The binder covers a proline-rich loop near the C-terminus of the target, along with a short stretch of neighbouring strand. The target is a nuclear transport factor 2 family protein from a Gemmatimonadota bacterium, and the binder is an 83-residue helical minibinder. Every structure and binding outcome here is computed, and none is measured.

Target sequence: MSRLVWTLPALAAVTLLTSGVEAQNNEERAVITAAQAVFDAMEALDPEAFRNAMVPDGFLMAVRSETTRRTTRDDFAANIARQTRPMIERMWDPEVRIDGPVATVWAPYDFYSATEFSHCGTDAFQLAKTADGWKVVMISYTSHAPPTCSMHPDGPPR

Starting binder: GKPTPDEIAYLFAREMHQKIQSIEDPEMRAFVQQKVAEQGGNNPVAQALKNASKMTEQDIEQKKQEFLKLLEELKEEFRRQQQ

Predicted structure:
Amino acid sequence: MSRLVWTLPALAAVTLLTSGVEAQNNEERAVITAAQAVFDAMEALDPEAFRNAMVPDGFLMAVRSETTRRTTRDDFAANIARQTRPMIERMWDPEVRIDGPVATVWAPYDFYSATEFSHCGTDAFQLAKTADGWKVVMISYTSHAPPTCSMHPDGPPR
Amino acid sequence: GKPTPDEIAYLFAREMHQKIQSIEDPEMRAFVQQKVAEQGGNNPVAQALKNASKMTEQDIEQKKQEFLKLLEELKEEFRRQQQ
């Protein structure tokens, strides 16, 4: 019976392949989690959590057809500190690319002020892997109104 | 359970996005997309989504009829420009 020879090499090969896929998937989840930390800080109205999700010299860039508007990490955190209504931003179907300590996340998003729909568009994240893990370097984004953007498949936020 | 006004407005917005995307003539589709985008948050779909929690189902249906009328007017405007 030749099963013993085949099972040992096949099990080792399968284990190595699945371990490599798991490591790659874990890194993608870590990148998405780092991007999500920005949204979590906004929802919590927590400026310190927001600052910790981004690198110190990070920024956001609102992009319109012929203009751009830059907001530093710290200025955005100050804006969060002035808010009394949760800032609910959701992304779906994120596309992740990773090369060593550099990553991008591209996703459609929507934004609610508490339960009130505000706008939708695309978020384009740049991230860097630091000694403290993945951090957002910058977010460029568009702002549109429905129905010119796609809609979150799960419906409105709860 | 029964859909909330927010869910009704959301389904309306999804339906209207799909309706624009289904316009067969790509030049007409681009024209409609551009004109709706120029209205920004003032278009009836965006208004329904923004205000859904303060609206009845009848209010949202009225917004749907307003947007469908706008869509037909934009298609007709495009056709007139082609003459």

Each variant is built on, and compared with, the best design so far, called the template. All swaps are in the binder.

## Variant 1: V45F and A46M

In helix 3, V45 rests against the target's P146 and P147, and A46 against P146. The predicted verdict on V45F with A46M is strongly destabilizing for binding. No reliable pose emerges. The two larger side chains may crowd the prolines, though their effects cannot be separated.

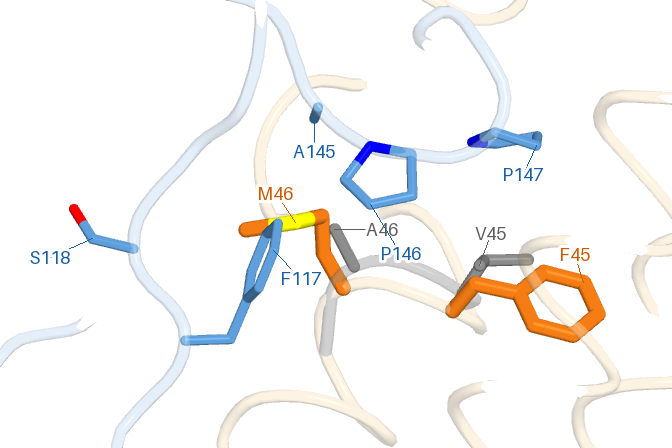
V45F and A46M near the target's F117, P146 and P147, with old side chains gray, new ones orange and target residues blue. The close-ups each come from a single predicted structure, whose polar contacts are dashed; the description keeps to bonds found in a majority of the models.

## Variant 2: N43L

N43, in the loop before helix 3, hydrogen-bonds to the backbone of the target's P146. With N43L, predicted binding comes out weaker than for the template. Leucine only grazes P146 and P147, and its side chain cannot form hydrogen bonds. Contacts are both gained and lost along helix 1, but the missing polar anchor is the likeliest cause.

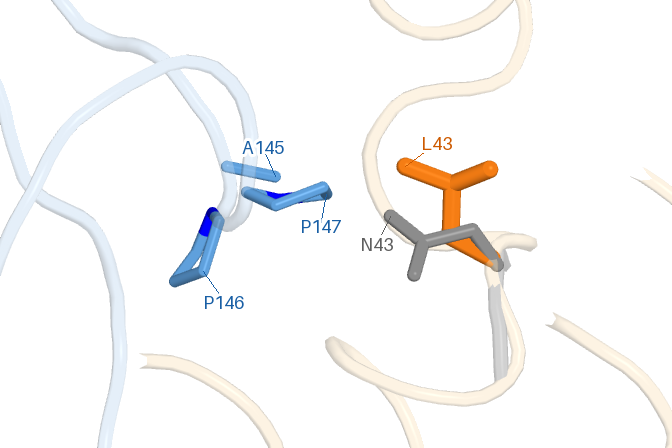
N43L beside the target's A145, P146 and P147.

## Variant 3: H17K and Q62E

H17, in helix 1, lies against the target's P147, C149 and S150 and hydrogen-bonds to the backbone of P147 and C149. Q62, in helix 4, has no lasting target contact. On the prediction, H17K with Q62E counts as a heavy loss for binding. The model cannot place the binder with confidence. Position 17 is the natural suspect, being at the interface, but this pair does not isolate it.

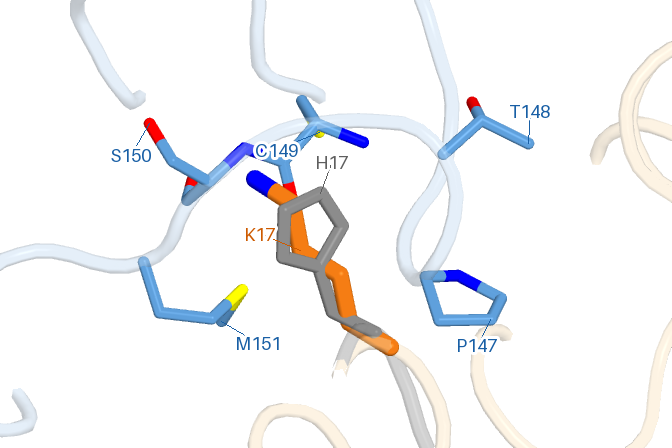
H17K, laid onto the earlier pose, with the target's P147, C149 and S150.

## Variant 4: A37T

A37, in helix 2, just brushes the target's T148. If the binder takes on A37T, its predicted engagement with the target is roughly preserved. Threonine makes the same glancing contact, so its added hydroxyl and methyl groups seem to find little to do. The template keeps alanine.

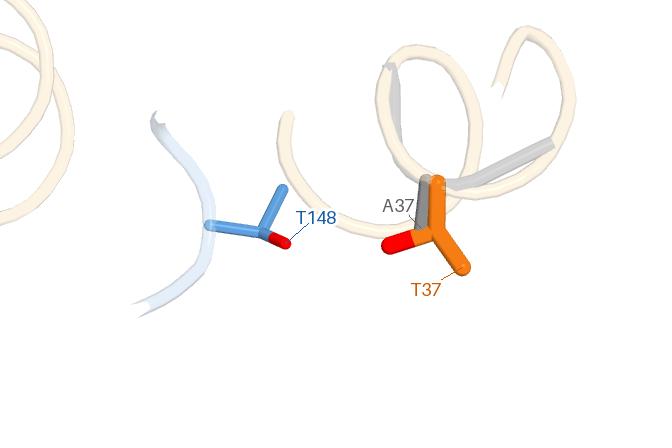
A37T next to the target's T148.

## Variant 5: A13I and A46M

A13, in helix 1, touches the target's M151, and A46 touches its P146. The variant with A13I and A46M is expected to bind more weakly than the template. I13 reaches both P146 and M151, and M46 reaches A145 and P146. The binder's I20 gains the target's P147, while its R14 leaves M151. The added bulk may unsettle the fit despite the new contacts, and neither swap can be singled out.

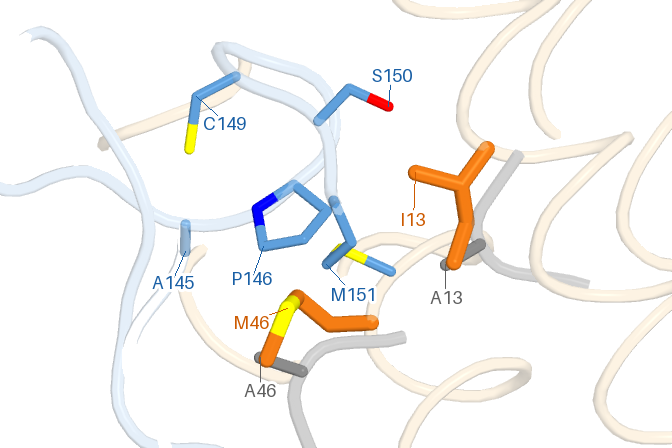
A13I and A46M with the target's A145, P146 and M151.

## Variant 6: F67E

F67, in helix 4, sits against the target's P147. Taken alone, F67E is predicted to leave the binder holding far less tightly than the template. No dependable pose is found. An aromatic ring is a good partner for proline, and a carboxylate probably costs that packing while putting charge in a nonpolar spot.

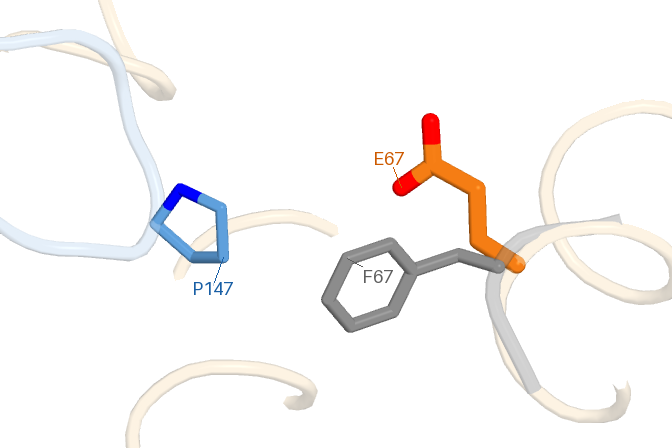
F67E, laid onto the earlier pose, near the target's P147.

## Variant 7: Y10R and K50Y

Y10, in helix 1, spans the target's M151, H152, G155 and P156 and hydrogen-bonds to the H152 backbone. K50, in helix 3, leans on the target's E116. The computed verdict on Y10R with K50Y is severely destabilizing for binding. The complex has no convincing pose. Losing the ring at position 10 could explain this, though removing a positive charge beside E116 may also contribute.

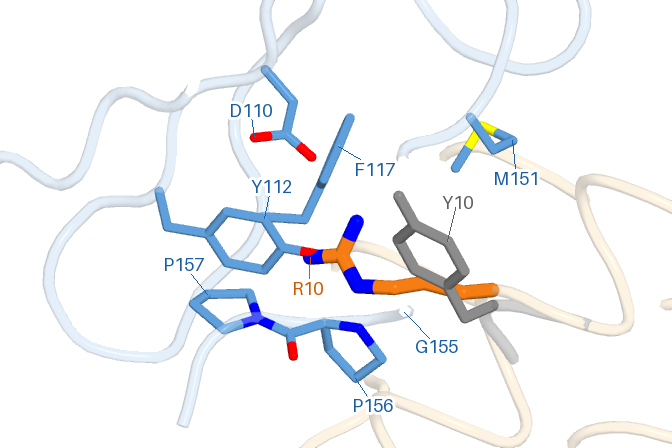
Y10R, laid onto the earlier pose, with the target's M151, G155 and P156.

## Variant 8: Y10L and Q33E

Y10 again starts against the target's loop between M151 and P156, while Q33, in helix 2, skims the target's T148. With Y10L and Q33E, modelled binding comes out much weaker than for the template. The binder's placement is uncertain. Leucine is hydrophobic but lacks a flat face and a hydrogen-bonding group, which may matter here, although Q33E cannot be cleared.

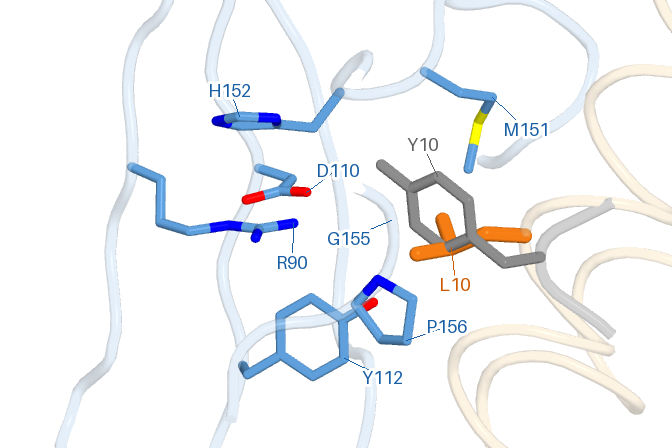
Y10L, laid onto the earlier pose, with the target's M151, H152 and P156.

## Variant 9: L49A

L49, in helix 3, contacts the target's F117 and P146. Going by the prediction, L49A is a winner for binding. Alanine keeps only F117, and the binder's Y10 adds a hydrogen bond to the backbone of the target's P153. The binder's A13 and R14 lose the target's M151, and its H17 loses C149. A smaller side chain may let the binder settle more comfortably, even with less packing. L49A is carried into the template.

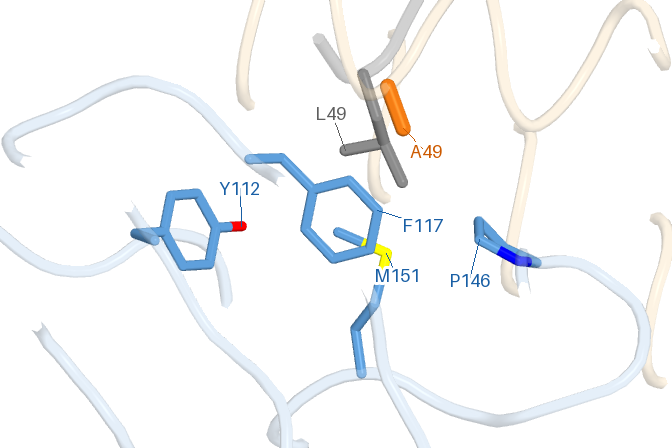
L49A with the target's F117, P146 and M151.

## Variant 10: H17K

In the updated template, H17 hydrogen-bonds to the backbone of the target's P147. If the binder takes on H17K, its computed engagement is badly impaired. No trustworthy pose remains. With no second swap involved, the result suggests that this template relies on the histidine's backbone bond, which a long, flexible lysine does not readily replace.

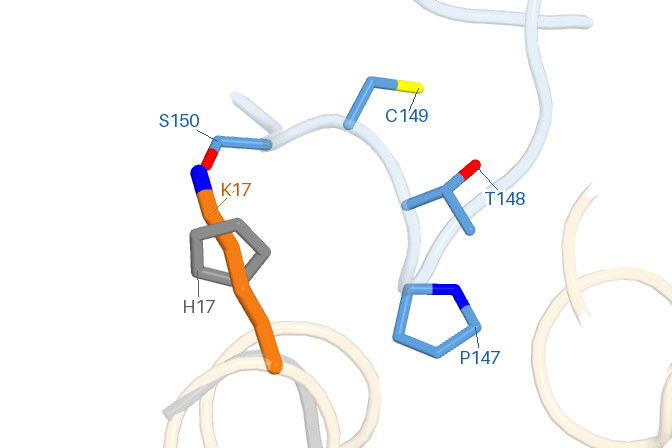
H17K, laid onto the earlier pose, near the target's P147 and S150.

## Variant 11: Y10A

Y10 covers the target's M151, H152, G155 and P156, with hydrogen bonds to the backbone of H152 and P153. The Y10A variant is predicted to show far weaker binding than the template. The model finds no credible pose. A methyl group supplies neither the broad surface nor the polar group of tyrosine, which points to position 10 as a main anchor.

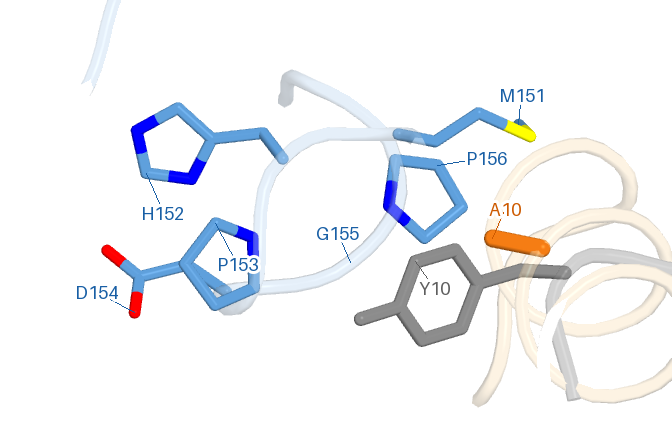
Y10A, laid onto the earlier pose, with the target's loop from M151 to P156.

## Variant 12: L11Y

L11, in helix 1, makes no persistent contact with the target. Taken alone, the L11Y variant may well bind about as tightly as the template, according to the model. Tyrosine finds no steady partner either, presumably because this position lies off the binding face. The template keeps leucine.

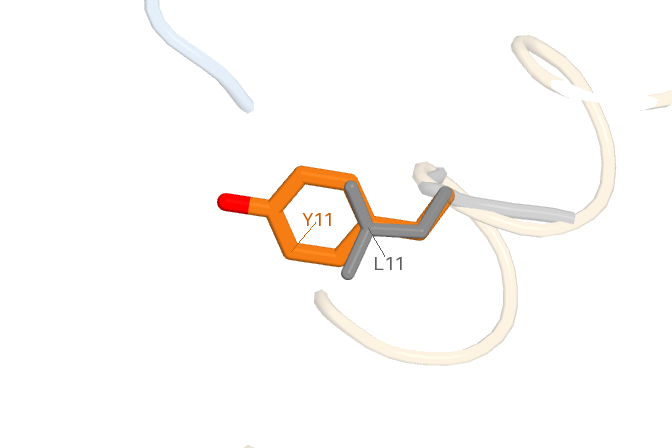
L11Y, with no target residue close enough to be drawn.

## Variant 13: A46P

A46 now only lightly touches the target's A145 and P146. The predicted verdict on A46P is sharply destabilizing for binding. No pose can be assigned with confidence. Proline has no backbone NH and restricts the chain, so it may distort the start of helix 3, where the binder's N43 and V45 meet the target.

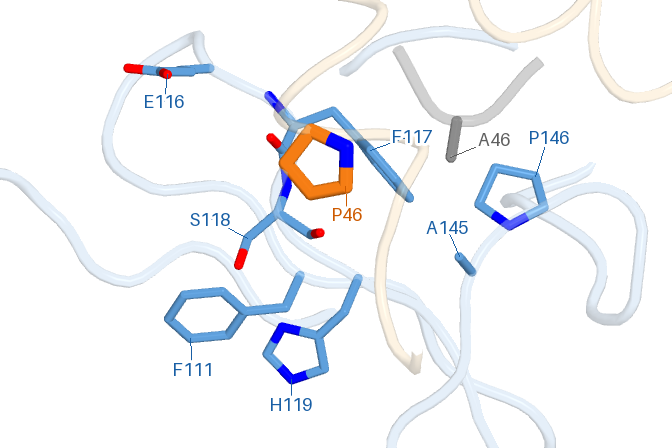
A46P, laid onto the earlier pose, near the target's F117, A145 and P146.

## Variant 14: H17K and Q33F

H17 bonds to the backbone of the target's P147, and Q33 is at the fringe of its T148. With H17K and Q33F, predicted binding comes out far weaker than for the template. The binder shifts, so that K17 grazes the target's Y112 and F117 and F33 lands on M151. The binder's E7 and Y10 lose the target's P156, and Y10 loses its bond to H152. H17K alone is costly in this template, so the result says little about F33.

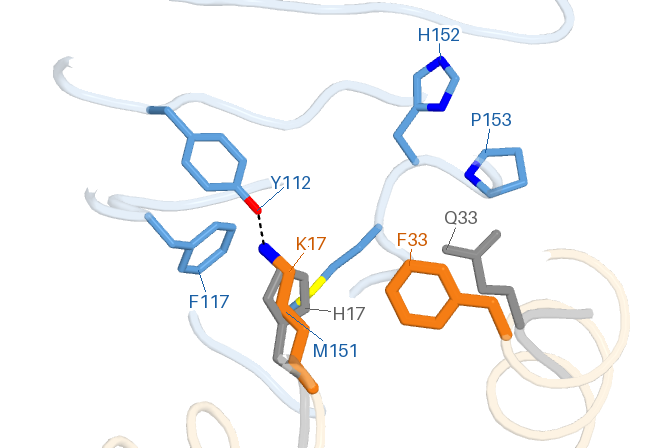
H17K and Q33F, with the old binder laid onto the new pose, near the target's Y112, F117 and M151.

## Variant 15: Y10W

Y10 lies across the target's M151, H152, G155 and P156 and bonds to the backbone of H152 and P153. As modelled, Y10W is a gain for binding. Tryptophan keeps the H152 hydrogen bond and presses against M151, P153, G155 and P156. The binder's A46 also settles on the target's P146, and A49 on M151. The larger ring probably covers this proline-rich surface better while still offering a hydrogen-bond donor. Y10W joins the template.

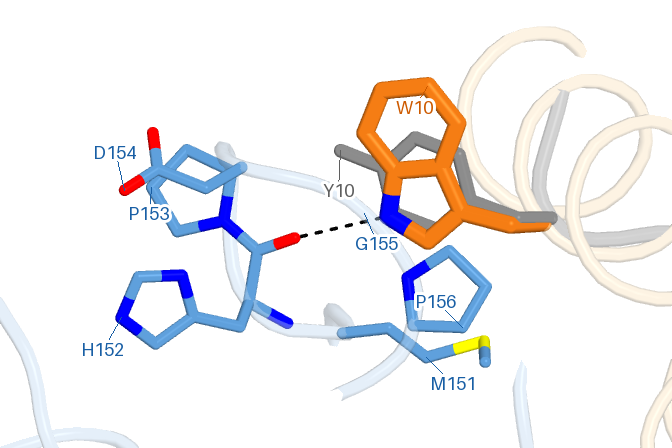
Y10W with the target's M151, H152, P153, G155 and P156.

## Variant 16: D6Q and Q33F

D6, in helix 1, touches the target's P156, and Q33 has only marginal contact with its T148. If the binder takes on D6Q and Q33F, its predicted engagement is enhanced. Q6 stays on P156, and F33 now packs against T148. The binder's A37 gains T148 and its K50 gains F117, while H17 loses a hydrogen bond to the target's S150. Fuller cover of T148 or removal of a charge beside P156 could each help, so the credit belongs to the pair. Both swaps are carried forward.

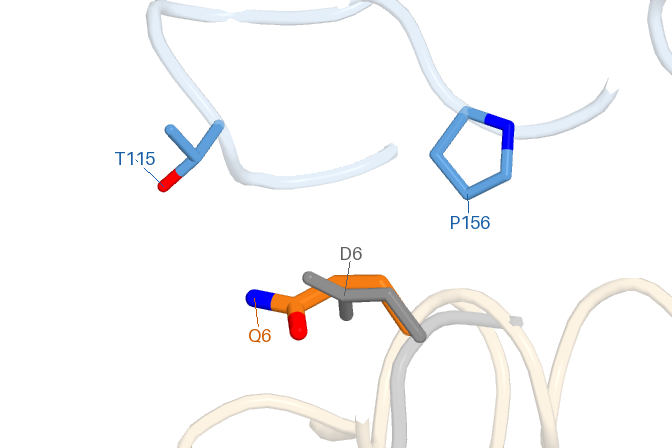
D6Q near the target's T115 and P156.

## Variant 17: H17K

Here H17 both rests on the target's P147 and hydrogen-bonds to its backbone. The H17K variant is expected to bind on par with the template. Lysine keeps the packing on P147 and hydrogen-bonds to the target's S150 instead. The same swap is very damaging before Q6, W10 and F33 are present, so these residues may together hold the pose well enough to make the histidine dispensable. The template retains H17.

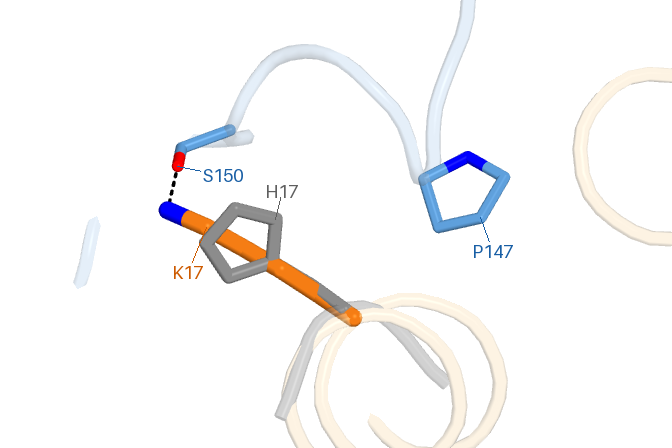
H17K with the target's P147 and S150.

## Variant 18: A49Q

A49 sits against the target's F117. Taken alone, the A49Q variant is predicted to bind less tightly than the template. Glutamine touches F117 and P146 and hydrogen-bonds to the target's Y112, and the binder's A13 and H17 regain M151 and C149, respectively. However, the binder's W10 loses the target's P153, and K50 loses F117. As with leucine, a longer side chain here seems to alter how the binder sits, at a cost that the extra contacts do not repay.

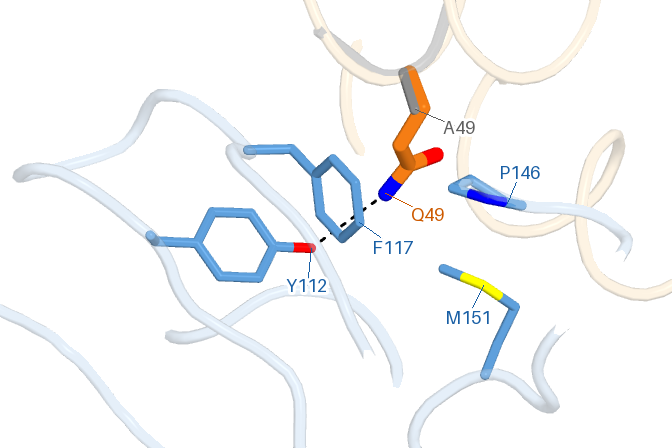
A49Q with the target's Y112, F117 and P146.

## What the target wants

The best design is variant 16, which carries D6Q, Y10W, Q33F and L49A. It has a confidently modelled interface and is predicted to bind far better than the starting binder.

Final binder: GKPTPQEIAWLFAREMHQKIQSIEDPEMRAFVFQKVAEQGGNNPVAQAAKNASKMTEQDIEQKKQEFLKLLEELKEEFRRQQQ

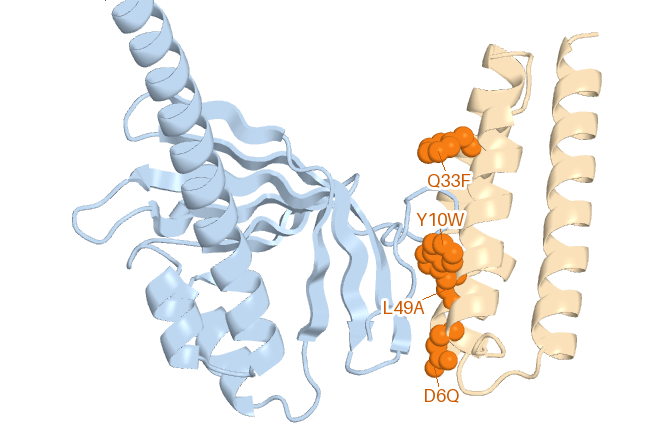
The whole final complex, with the target pale blue, the binder pale orange and the side chains that differ from the start as orange spheres.

The predictions favor a large aromatic hydrogen-bond donor at binder position 10, covering the target's loop between M151 and P156 and bonding to the H152 backbone. Tryptophan does better than tyrosine, while every variant with alanine, leucine or arginine there fares much worse. The binder's Q6 and E7 flank this anchor at P156.

The target's P146 and P147 form a second anchor, suited to nonpolar packing plus hydrogen bonds to the backbone. The binder's M16, V36, V45 and F67 supply the packing, and N43 and H17 the bonds. Histidine is the safer choice at 17, since lysine is tolerated only in the most developed template. The binder's F33 and A37 cover the target's T148, although F33 is favored only as a pair with Q6.

Facing the target's F117, the predictions favor a small residue at binder position 49, with alanine ahead of both leucine and glutamine. They argue against glutamate at 67, leucine at 43 and proline at 46, and, less firmly because those swaps come in pairs, against added bulk at 13, 45 and 46.